# Designing a minibinder for a fungal CutC homolog

How does a small protein grip a surface that offers so little to hold? This site on the copper homeostasis protein CutC homolog from Phaeosphaeria nodorum includes a strand and a helix rich in alanine and serine, with a few aromatic and acidic residues nearby.

Target sequence: MPLEIACFTPSSAISAAQAGADRIELCANYAGGGVTPDIHSLLAIRKEVGRDVLINVMIRPRAGDFVYSTKEMEAMRHDIALFTPLASGFVFGILDANGRVDVARNSELVDIAAPLPWTGEEVDPEEVKRIKDALAKGVNHCDGDQEMAD

Starting design: QNNYEPQAIITYRVNGRIRQYEVFFDEEDDDFFVEFRDDDGDDVRRLAALPVDDDDDDDDVRRARRLRQILANLIPLIRSALANQ

Co-folded model of the target and the binder:
């Protein structure tokens, strides 16, 4: 089982990698529960650690809930593209207004991040699997509030 | 509520229970400390201060070495707990 350490500074991420963590989750804003870090944090880390160190980047434009505006979704898309050359994968999760997994929006970001892996934040692991399976088959079941069939 | 700088969080599950180590930097003490939490909810324990290895006057190098040592001590404890569940 891989050991992941959530790190809130470049120096802590470097120290965790050097101490033998299997994977780093890089975040900012501990008080807000973890949001997207500055790209310069990842740049600093990569200068000290090799590409073989797994670093997943938090993609979360603000503290608070996971129901994002169109503008916030655009920020998430932009940030995924920005971080992709240096990241090993991403952590994010998007809910609809009913608190359910927003399949369409999560699928869009997963598609943008590909082939880098995705870890769901605040997303039911069975819903994560359903989204990943749908994308692999080229079938889009991106309606989180219309159909919940097995 | 204080001047602690959060550094790292390690969350893991053993025998169905969520456990967490959280590492902070205390600017006033110029040193790190570790809190342990168990999902029985009530018991946040600040772990005993580990000895400070201060054989280098360069603060940045010393702080990085100290944090690495703390994490290197925690990681095997967590791996052992995971292996024994």
């Amino acid at each position: 089982m891989p050991l992941e350490i959530a790190c809130f500074t470049p120096s802590s991420a470097i120290s965790a990698a050097q101490a033998g963590a299997d994977r780093i989750e890089l975040c900012a804003n501990y008080a807000g529960g973890g949001v997207t870090p500055d790209i310069h944090s990842l740049l600093a880390i990569r200068k000290e650690v090799g590409r073989d160190v797994l670093i997943n980047v938090m993609i979360r434009p603000r503290a608070g809930d996971f129901v994002y505006s169109t503008k916030e979704m655009e920020a998430m898309r932009h940030d995924i593209a920005l971080f992709t050359p240096l990241a090993s994968g991403f952590v994010f999760g998007i809910l609809d207004a009913n608190g359910r997994v927003d399949v369409a929006r999560n699928s869009e970001l997963v598609d943008i991040a590909a082939p880098l892996p995705w870890t769901g934040e605040e997303v039911d692991p069975e819903e994560v699997k359903r989204i990943k399976d749908a994308l692999a088959k080229g079938v889009n079941h991106c309606d989180g509030d219309q159909e919940m069939a097995d | 509520q204080n001047n602690y700088e959060p550094q790292a969080i390690i969350t893991y599950r053993v025998n169905g229970r969520i456990r967490q180590y959280e590492v902070f930097f205390d600017e006033e003490d110029d040193d790190f400390f570790v809190e342990f939490r168990d999902d029985d909810g009530d018991d946040v324990r600040r772990l005993a201060a580990l000895p400070v290895d201060d054989d280098d006057d360069d603060d940045d190098v010393r702080r990085a070495r100290r944090l690495r040592q703390i994490l290197a001590n925690l990681i095997p404890l967590i791996r052992s707990a995971l292996a024994n569940q």

The 85-residue binder lays its first strand along the target's strand and its helix against the target's helix. All structures and outcomes here come from computational prediction, with no experimental check. Each candidate is compared with the parent sequence, the best design up to that point.

## 1. I75V

What happens when the binder's helix loses one methylene group through I75V?

Prediction: Binding is essentially unchanged. Ile75 touches target Leu3, Ile5, Ala19 and Gly20, whereas valine reaches only Leu3. A smaller branched hydrocarbon apparently suffices, but the parent sequence stays.

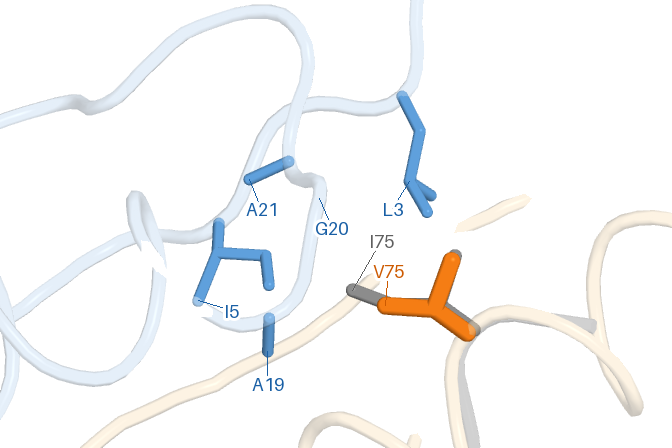
I75V beside target Leu3, Ile5, Ala19, Gly20 and Ala21, with the old side chain gray, the new one orange and the target's residues blue. Here and below, any dashes link polar atoms that lie close in one sampled model; the discussion ignores those that don't recur across predictions.

## 2. L67M+R68K+L71Q

How does the helix take L67M+R68K+L71Q?

Prediction: The combination is expected to impair binding. Met67 keeps leucine's contacts with target Ser12 and Ser15, while Lys68 loses arginine's hydrogen bond to target Gln18. Gln71 trades contact with target Ser15 for a hydrogen bond to the Ser12 backbone. Placing an amide against target Ala16 may be costly, though no substitution is isolated.

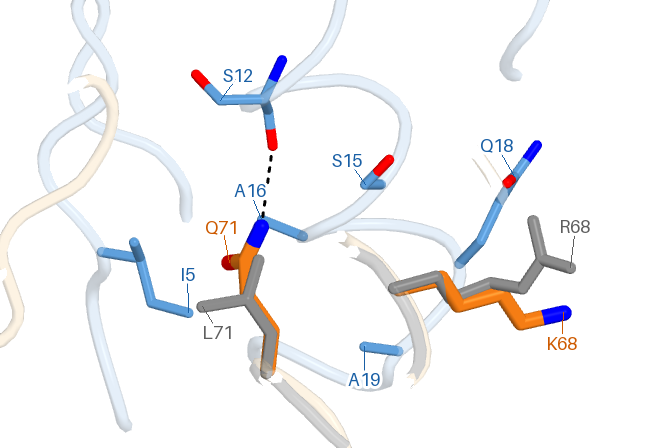
L71Q and R68K near target Ser12, Ser15, Ala16 and Gln18.

## 3. Q7E

Does a negative charge on the first strand, Q7E, matter?

Prediction: Binding stays about level. Glu7 preserves the backbone hydrogen bonds to target Phe8 and Ser12 and adds a bond to Thr9. Meanwhile, binder Glu22 loses its bond to target Tyr30, perhaps offsetting the gain.

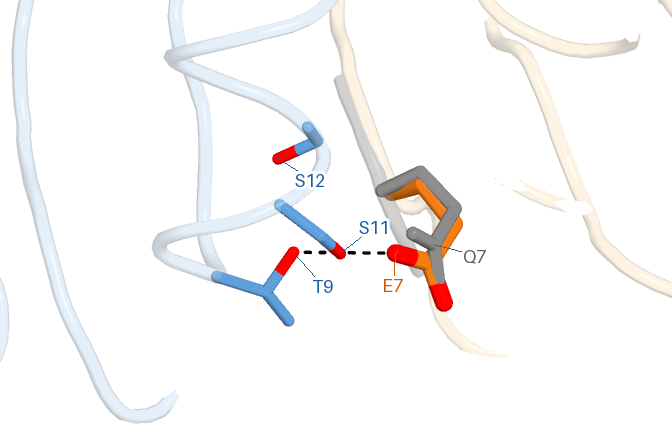
Q7E with target Thr9, Ser11 and Ser12.

## 4. I9Y

What does an aromatic ring, I9Y, do on the same strand?

Prediction: It makes little difference. Like isoleucine, Tyr9 pairs its backbone with target Ala6 and rests against the rings of Phe8 and Tyr30. The larger side chain fits but finds no new partner.

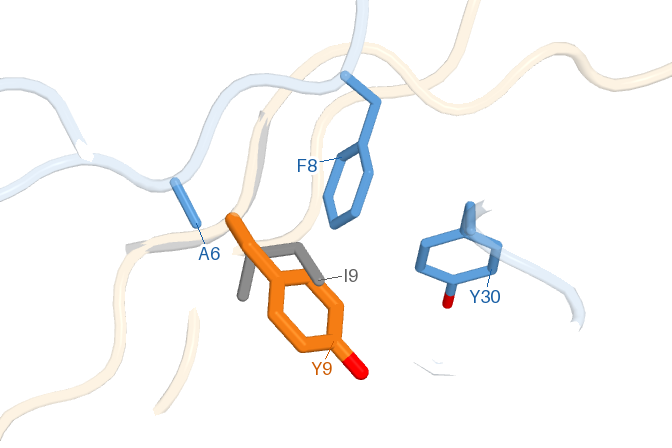
I9Y with target Ala6, Phe8 and Tyr30.

## 5. I10R+R68Y+I78V

What follows from changing strand and helix together with I10R+R68Y+I78V?

Prediction: Binding is predicted to be severely impaired. No reliable bound arrangement emerges, so new contacts cannot be read. In the parent sequence, Ile10 lies against target Ile5, Arg68 meets Gln18 and Ala19, and Ile78 grazes Leu3. A charge beside the target's isoleucine is a plausible culprit, but the other substitutions may contribute.

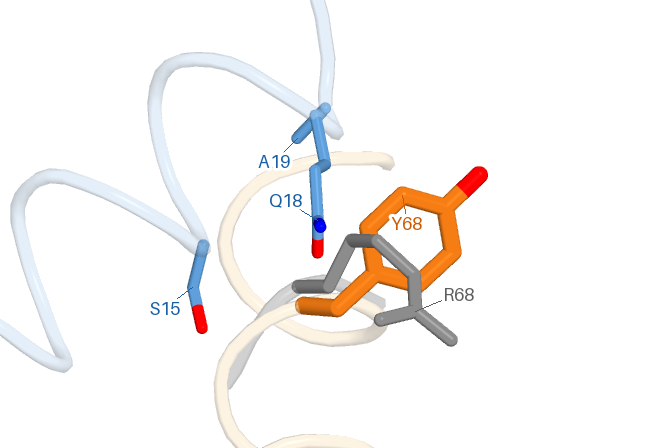
R68Y with target Ser15, Gln18 and Ala19.

## 6. Q7F+A64R+R68E

How does Q7F+A64R+R68E fare, with a ring on the strand and altered charges on the helix?

Prediction: This candidate is modelled to impair binding. Phe7 keeps the backbone bonds and leans on target Thr9. Arg64 reaches target Ile14 and forms a salt bridge with Glu48, while Glu68 lacks the hydrogen bond to target Gln18. The contacts do not reveal which change is responsible.

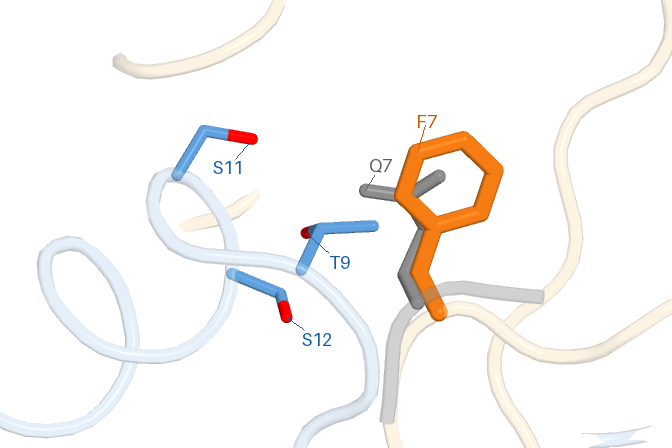
Q7F with target Thr9, Ser11 and Ser12.

## 7. L71V

What about shortening a helix leucine with L71V?

Prediction: Computed binding is greatly impaired. Leu71 covers target Ser15 and Ala16, whereas valine touches Ala16 and Ala19. Such small target residues probably need a longer side chain to fill the space between the helices, and valine is also a poorer helix former.

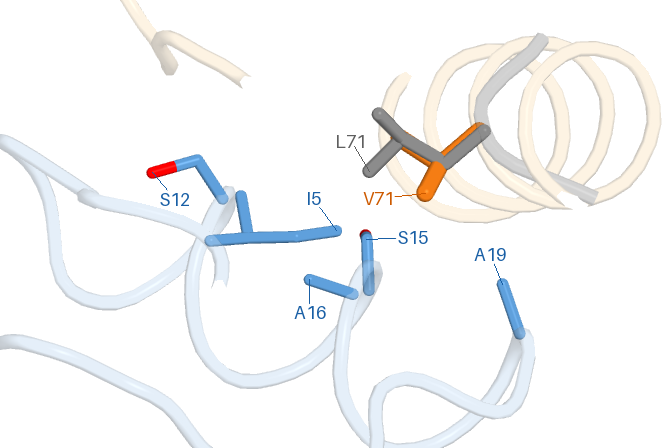
L71V with target Ser15, Ala16 and Ala19.

## 8. R68V

Does removing a helix charge through R68V change anything?

Prediction: Binding holds roughly steady. Val68 gives up the hydrogen bond to target Gln18 but touches Ser15, Gln18 and Ala19. That bond therefore seems dispensable, and its loss alone is unlikely to explain candidates 2 and 6.

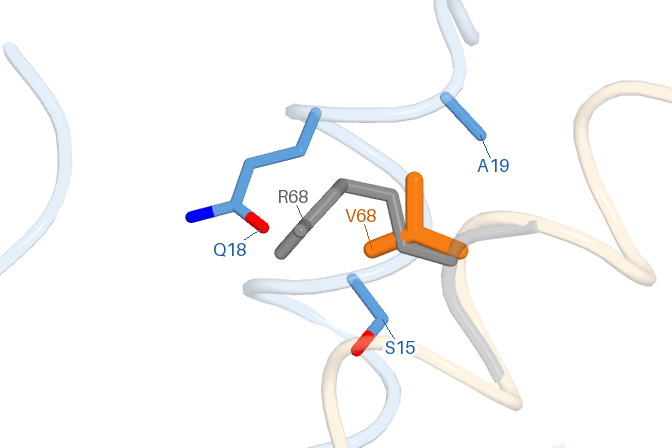
R68V with target Ser15, Gln18 and Ala19.

## 9. I9W+R68G+R79S

What if the strand gains bulk while the helix sheds it, in I9W+R68G+R79S?

Prediction: A large impairment of binding is expected. Trp9 retains the strand contacts and also presses against target Ala6, but Gly68 only brushes the target's helix. Ser79 loses everything arginine supplied: contact with target Leu3, a hydrogen bond to the Gly20 backbone and a salt bridge with Asp22. The helix losses seem the likelier cause, although the substitutions cannot be separated.

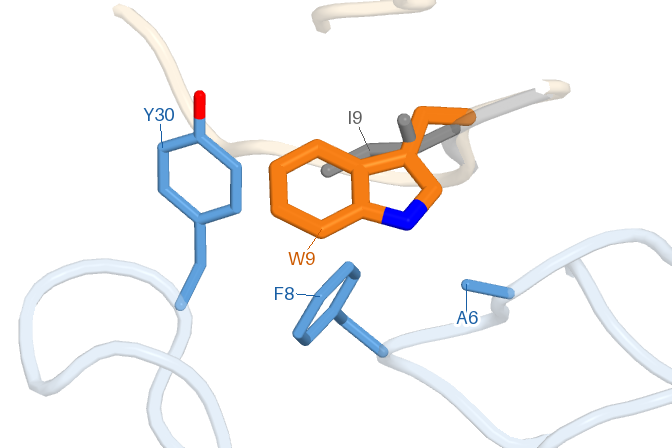
I9W with target Ala6, Phe8 and Tyr30.

## 10. Q7W+A64Q+L71M

How do the side chains of Q7W+A64Q+L71M suit the site?

Prediction: Overall binding barely moves. Trp7 lies against target Thr9 and Ser11, Gln64 hydrogen bonds to Ser11 and Ser15, and Met71 keeps leucine's partners, consistent with a need for nonpolar reach. Elsewhere, binder Arg68 and Ala72 lose touch with target Ala19, and the bond to target Tyr30 disappears. Gains and losses may cancel.

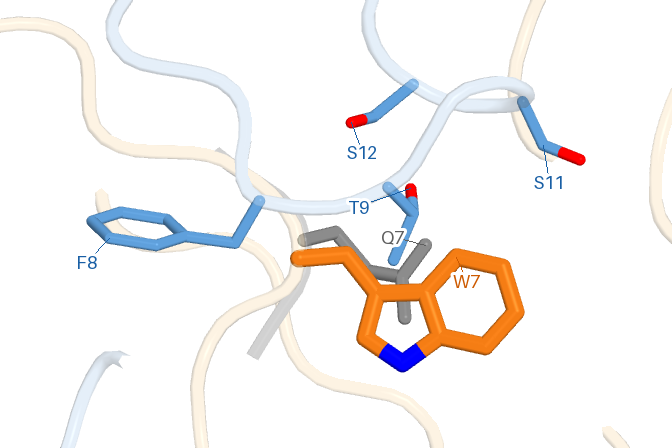
Q7W with target Phe8, Thr9, Ser11 and Ser12.

## 11. I75A

What happens when I75A leaves just a methyl group at this helix position?

Prediction: The substitution is predicted to impair binding sharply. Alanine scarcely reaches target Leu3 and loses Ile5, Ala19 and Gly20, even as binder Ile78 comes against Leu3. Since valine is tolerated, this hydrophobic patch seems to require a minimum of bulk.

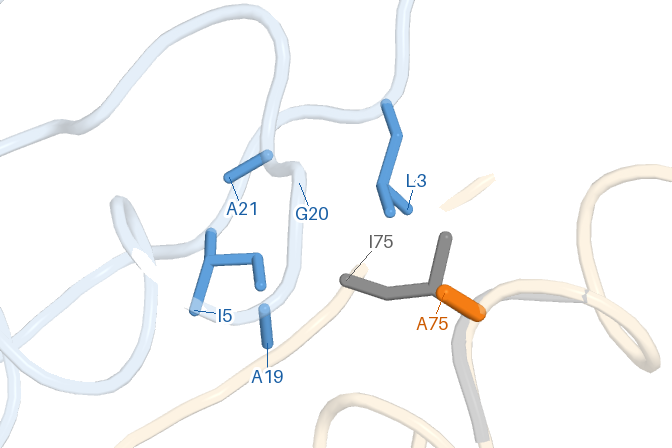
I75A with target Leu3, Ile5, Ala19 and Gly20.

## 12. I9P

How does the first strand respond to proline, I9P?

Prediction: Modelled binding is heavily impaired, and the binder cannot be placed with confidence. Ile9 pairs with the backbone of target Ala6. Proline has no amide hydrogen to donate and distorts strands, so it probably breaks that pairing.

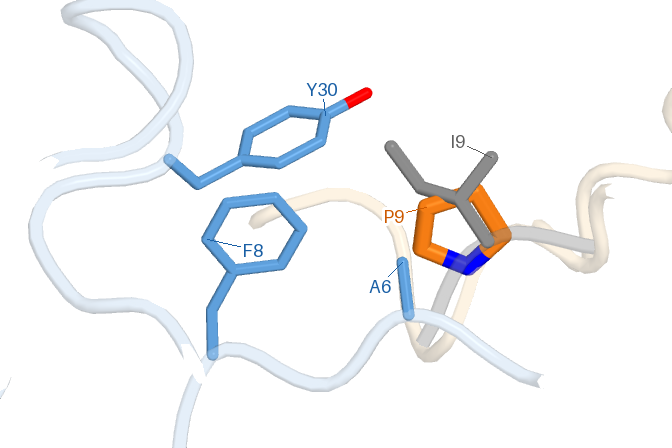
I9P with target Ala6, Phe8 and Tyr30.

## 13. I10L

Does moving a branch point on the strand, I10L, matter?

Prediction: There is no appreciable change in binding. Leu10 meets target Ile5 as isoleucine does, suggesting that either hydrocarbon shape serves. Nearby, binder Ile78 takes over from Arg79 in touching target Leu3.

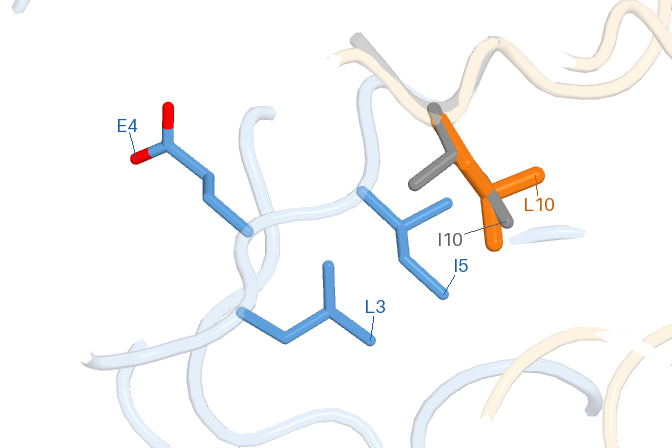
I10L with target Leu3, Glu4 and Ile5.

## 14. I9V

What does trimming the strand with I9V do?

Prediction: It is predicted to improve binding, and this candidate becomes the parent sequence. Val9 keeps the backbone bond to target Ala6 and the contacts with Phe8 and Tyr30. Binder Gln7 gains a hydrogen bond to target Thr9, and Arg68 reaches target Ser15. Compact, strand-favoring valine may let the binder settle better, though both added contacts also appear in candidates that bring no benefit.

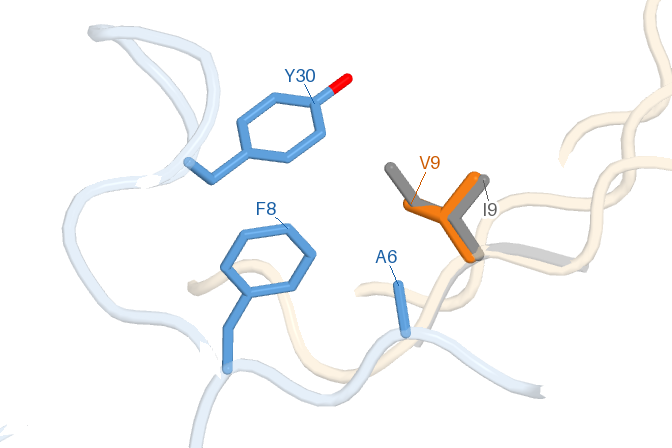
I9V with target Ala6, Phe8 and Tyr30.

## 15. Q7D

With Val9 in place, what is the effect of a short acid on the strand, Q7D?

Prediction: Binding is expected to be impaired. Asp7 keeps the backbone bonds but loses the hydrogen bond to target Thr9, and binder Glu22 and Phe24 no longer rest against target Tyr30. Glutamate is tolerated in the starting design, so short reach or poor strand propensity is a likelier cause than charge.

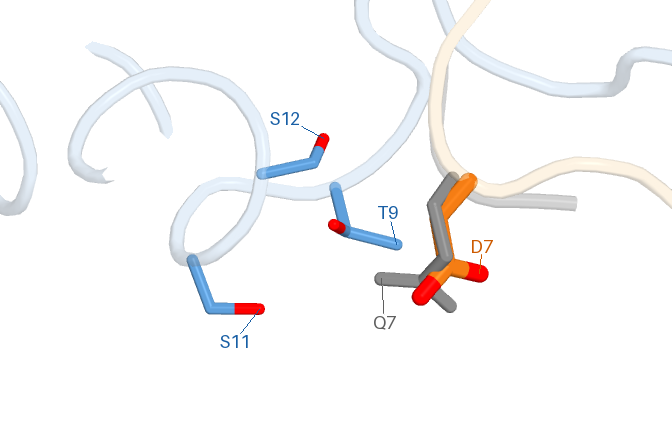
Q7D with target Thr9, Ser11 and Ser12.

## 16. P6M+A64R+R68L

What comes of P6M+A64R+R68L, spanning strand and helix?

Prediction: Together they improve computed binding and are carried forward as the parent sequence. Met6 touches target Phe8 as well as proline's partner, Tyr30. Arg64 exchanges alanine's backbone hydrogen bond to target Ser15 for contact with Ile14 and a salt bridge with Glu48. Leu68 covers target Ser15, Gln18 and Ala19 without arginine's hydrogen bond. Broader nonpolar contact may help, but no substitution earns sole credit, and the same salt bridge does not rescue candidate 6.

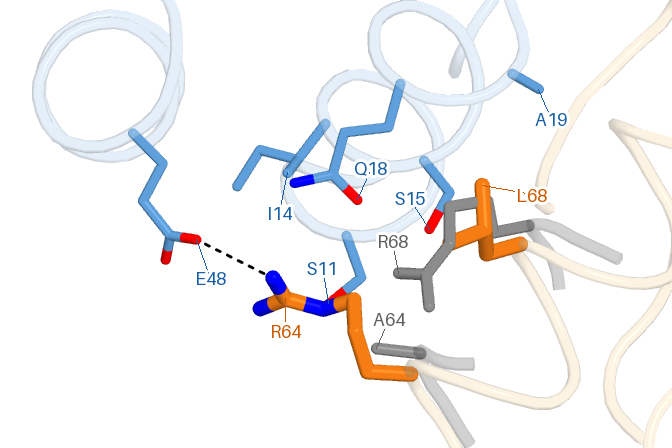
R68L and A64R with target Ile14, Ser15, Gln18, Ala19 and Glu48.

## 17. D57A

Does removing a charge from a binder loop, D57A, have an effect?

Prediction: Binding remains much the same, so the parent sequence is kept. Neither aspartate nor alanine makes lasting contact with the target here.

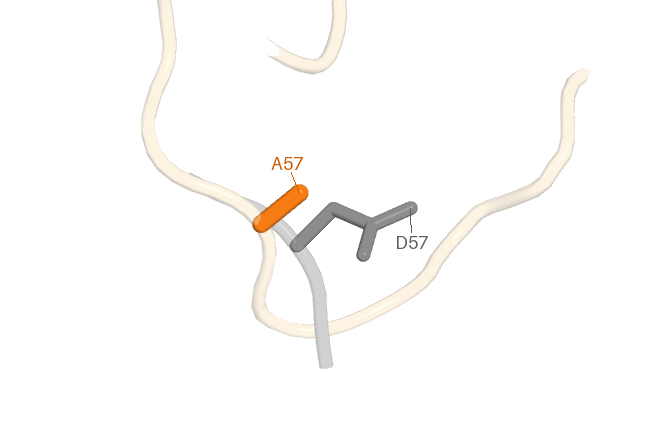
D57A, with no target residue close enough to draw.

## What this target wants

The best design overall is candidate 16, which carries P6M+I9V+A64R+R68L. It is predicted to improve binding over the starting design, and its interface is modelled with confidence.

Final design: QNNYEMQAVITYRVNGRIRQYEVFFDEEDDDFFVEFRDDDGDDVRRLAALPVDDDDDDDDVRRRRRLLQILANLIPLIRSALANQ

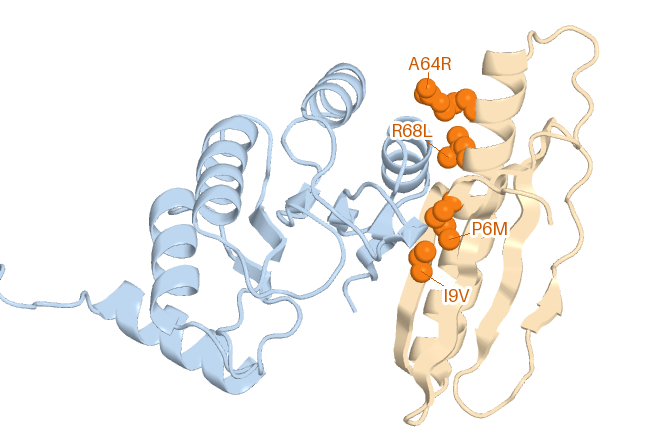
The final complex, with the target pale blue, the binder pale orange and side chains that differ from the start as orange spheres.

On the binder's strand, the predictions favor intact backbone pairing from positions 7 and 9 to target Phe8 and Ala6. Valine does best at 9, glutamine or glutamate suits 7, and isoleucine or leucine serves at 10.

On the helix, they favor nonpolar side chains that reach the target's small residues: leucine at 71, possibly methionine, and isoleucine or valine at 75. Met6, Arg64 and Leu68 are supported as a group. Arg79, which pairs with target Asp22, seems worth keeping, although it is never changed alone.

The substitutions to avoid, by these predictions, are proline at 9, aspartate at 7, valine at 71 and alanine at 75. Arginine at 10, glutamine at 71 and glycine at 68 are suspect, but only on the evidence of combinations.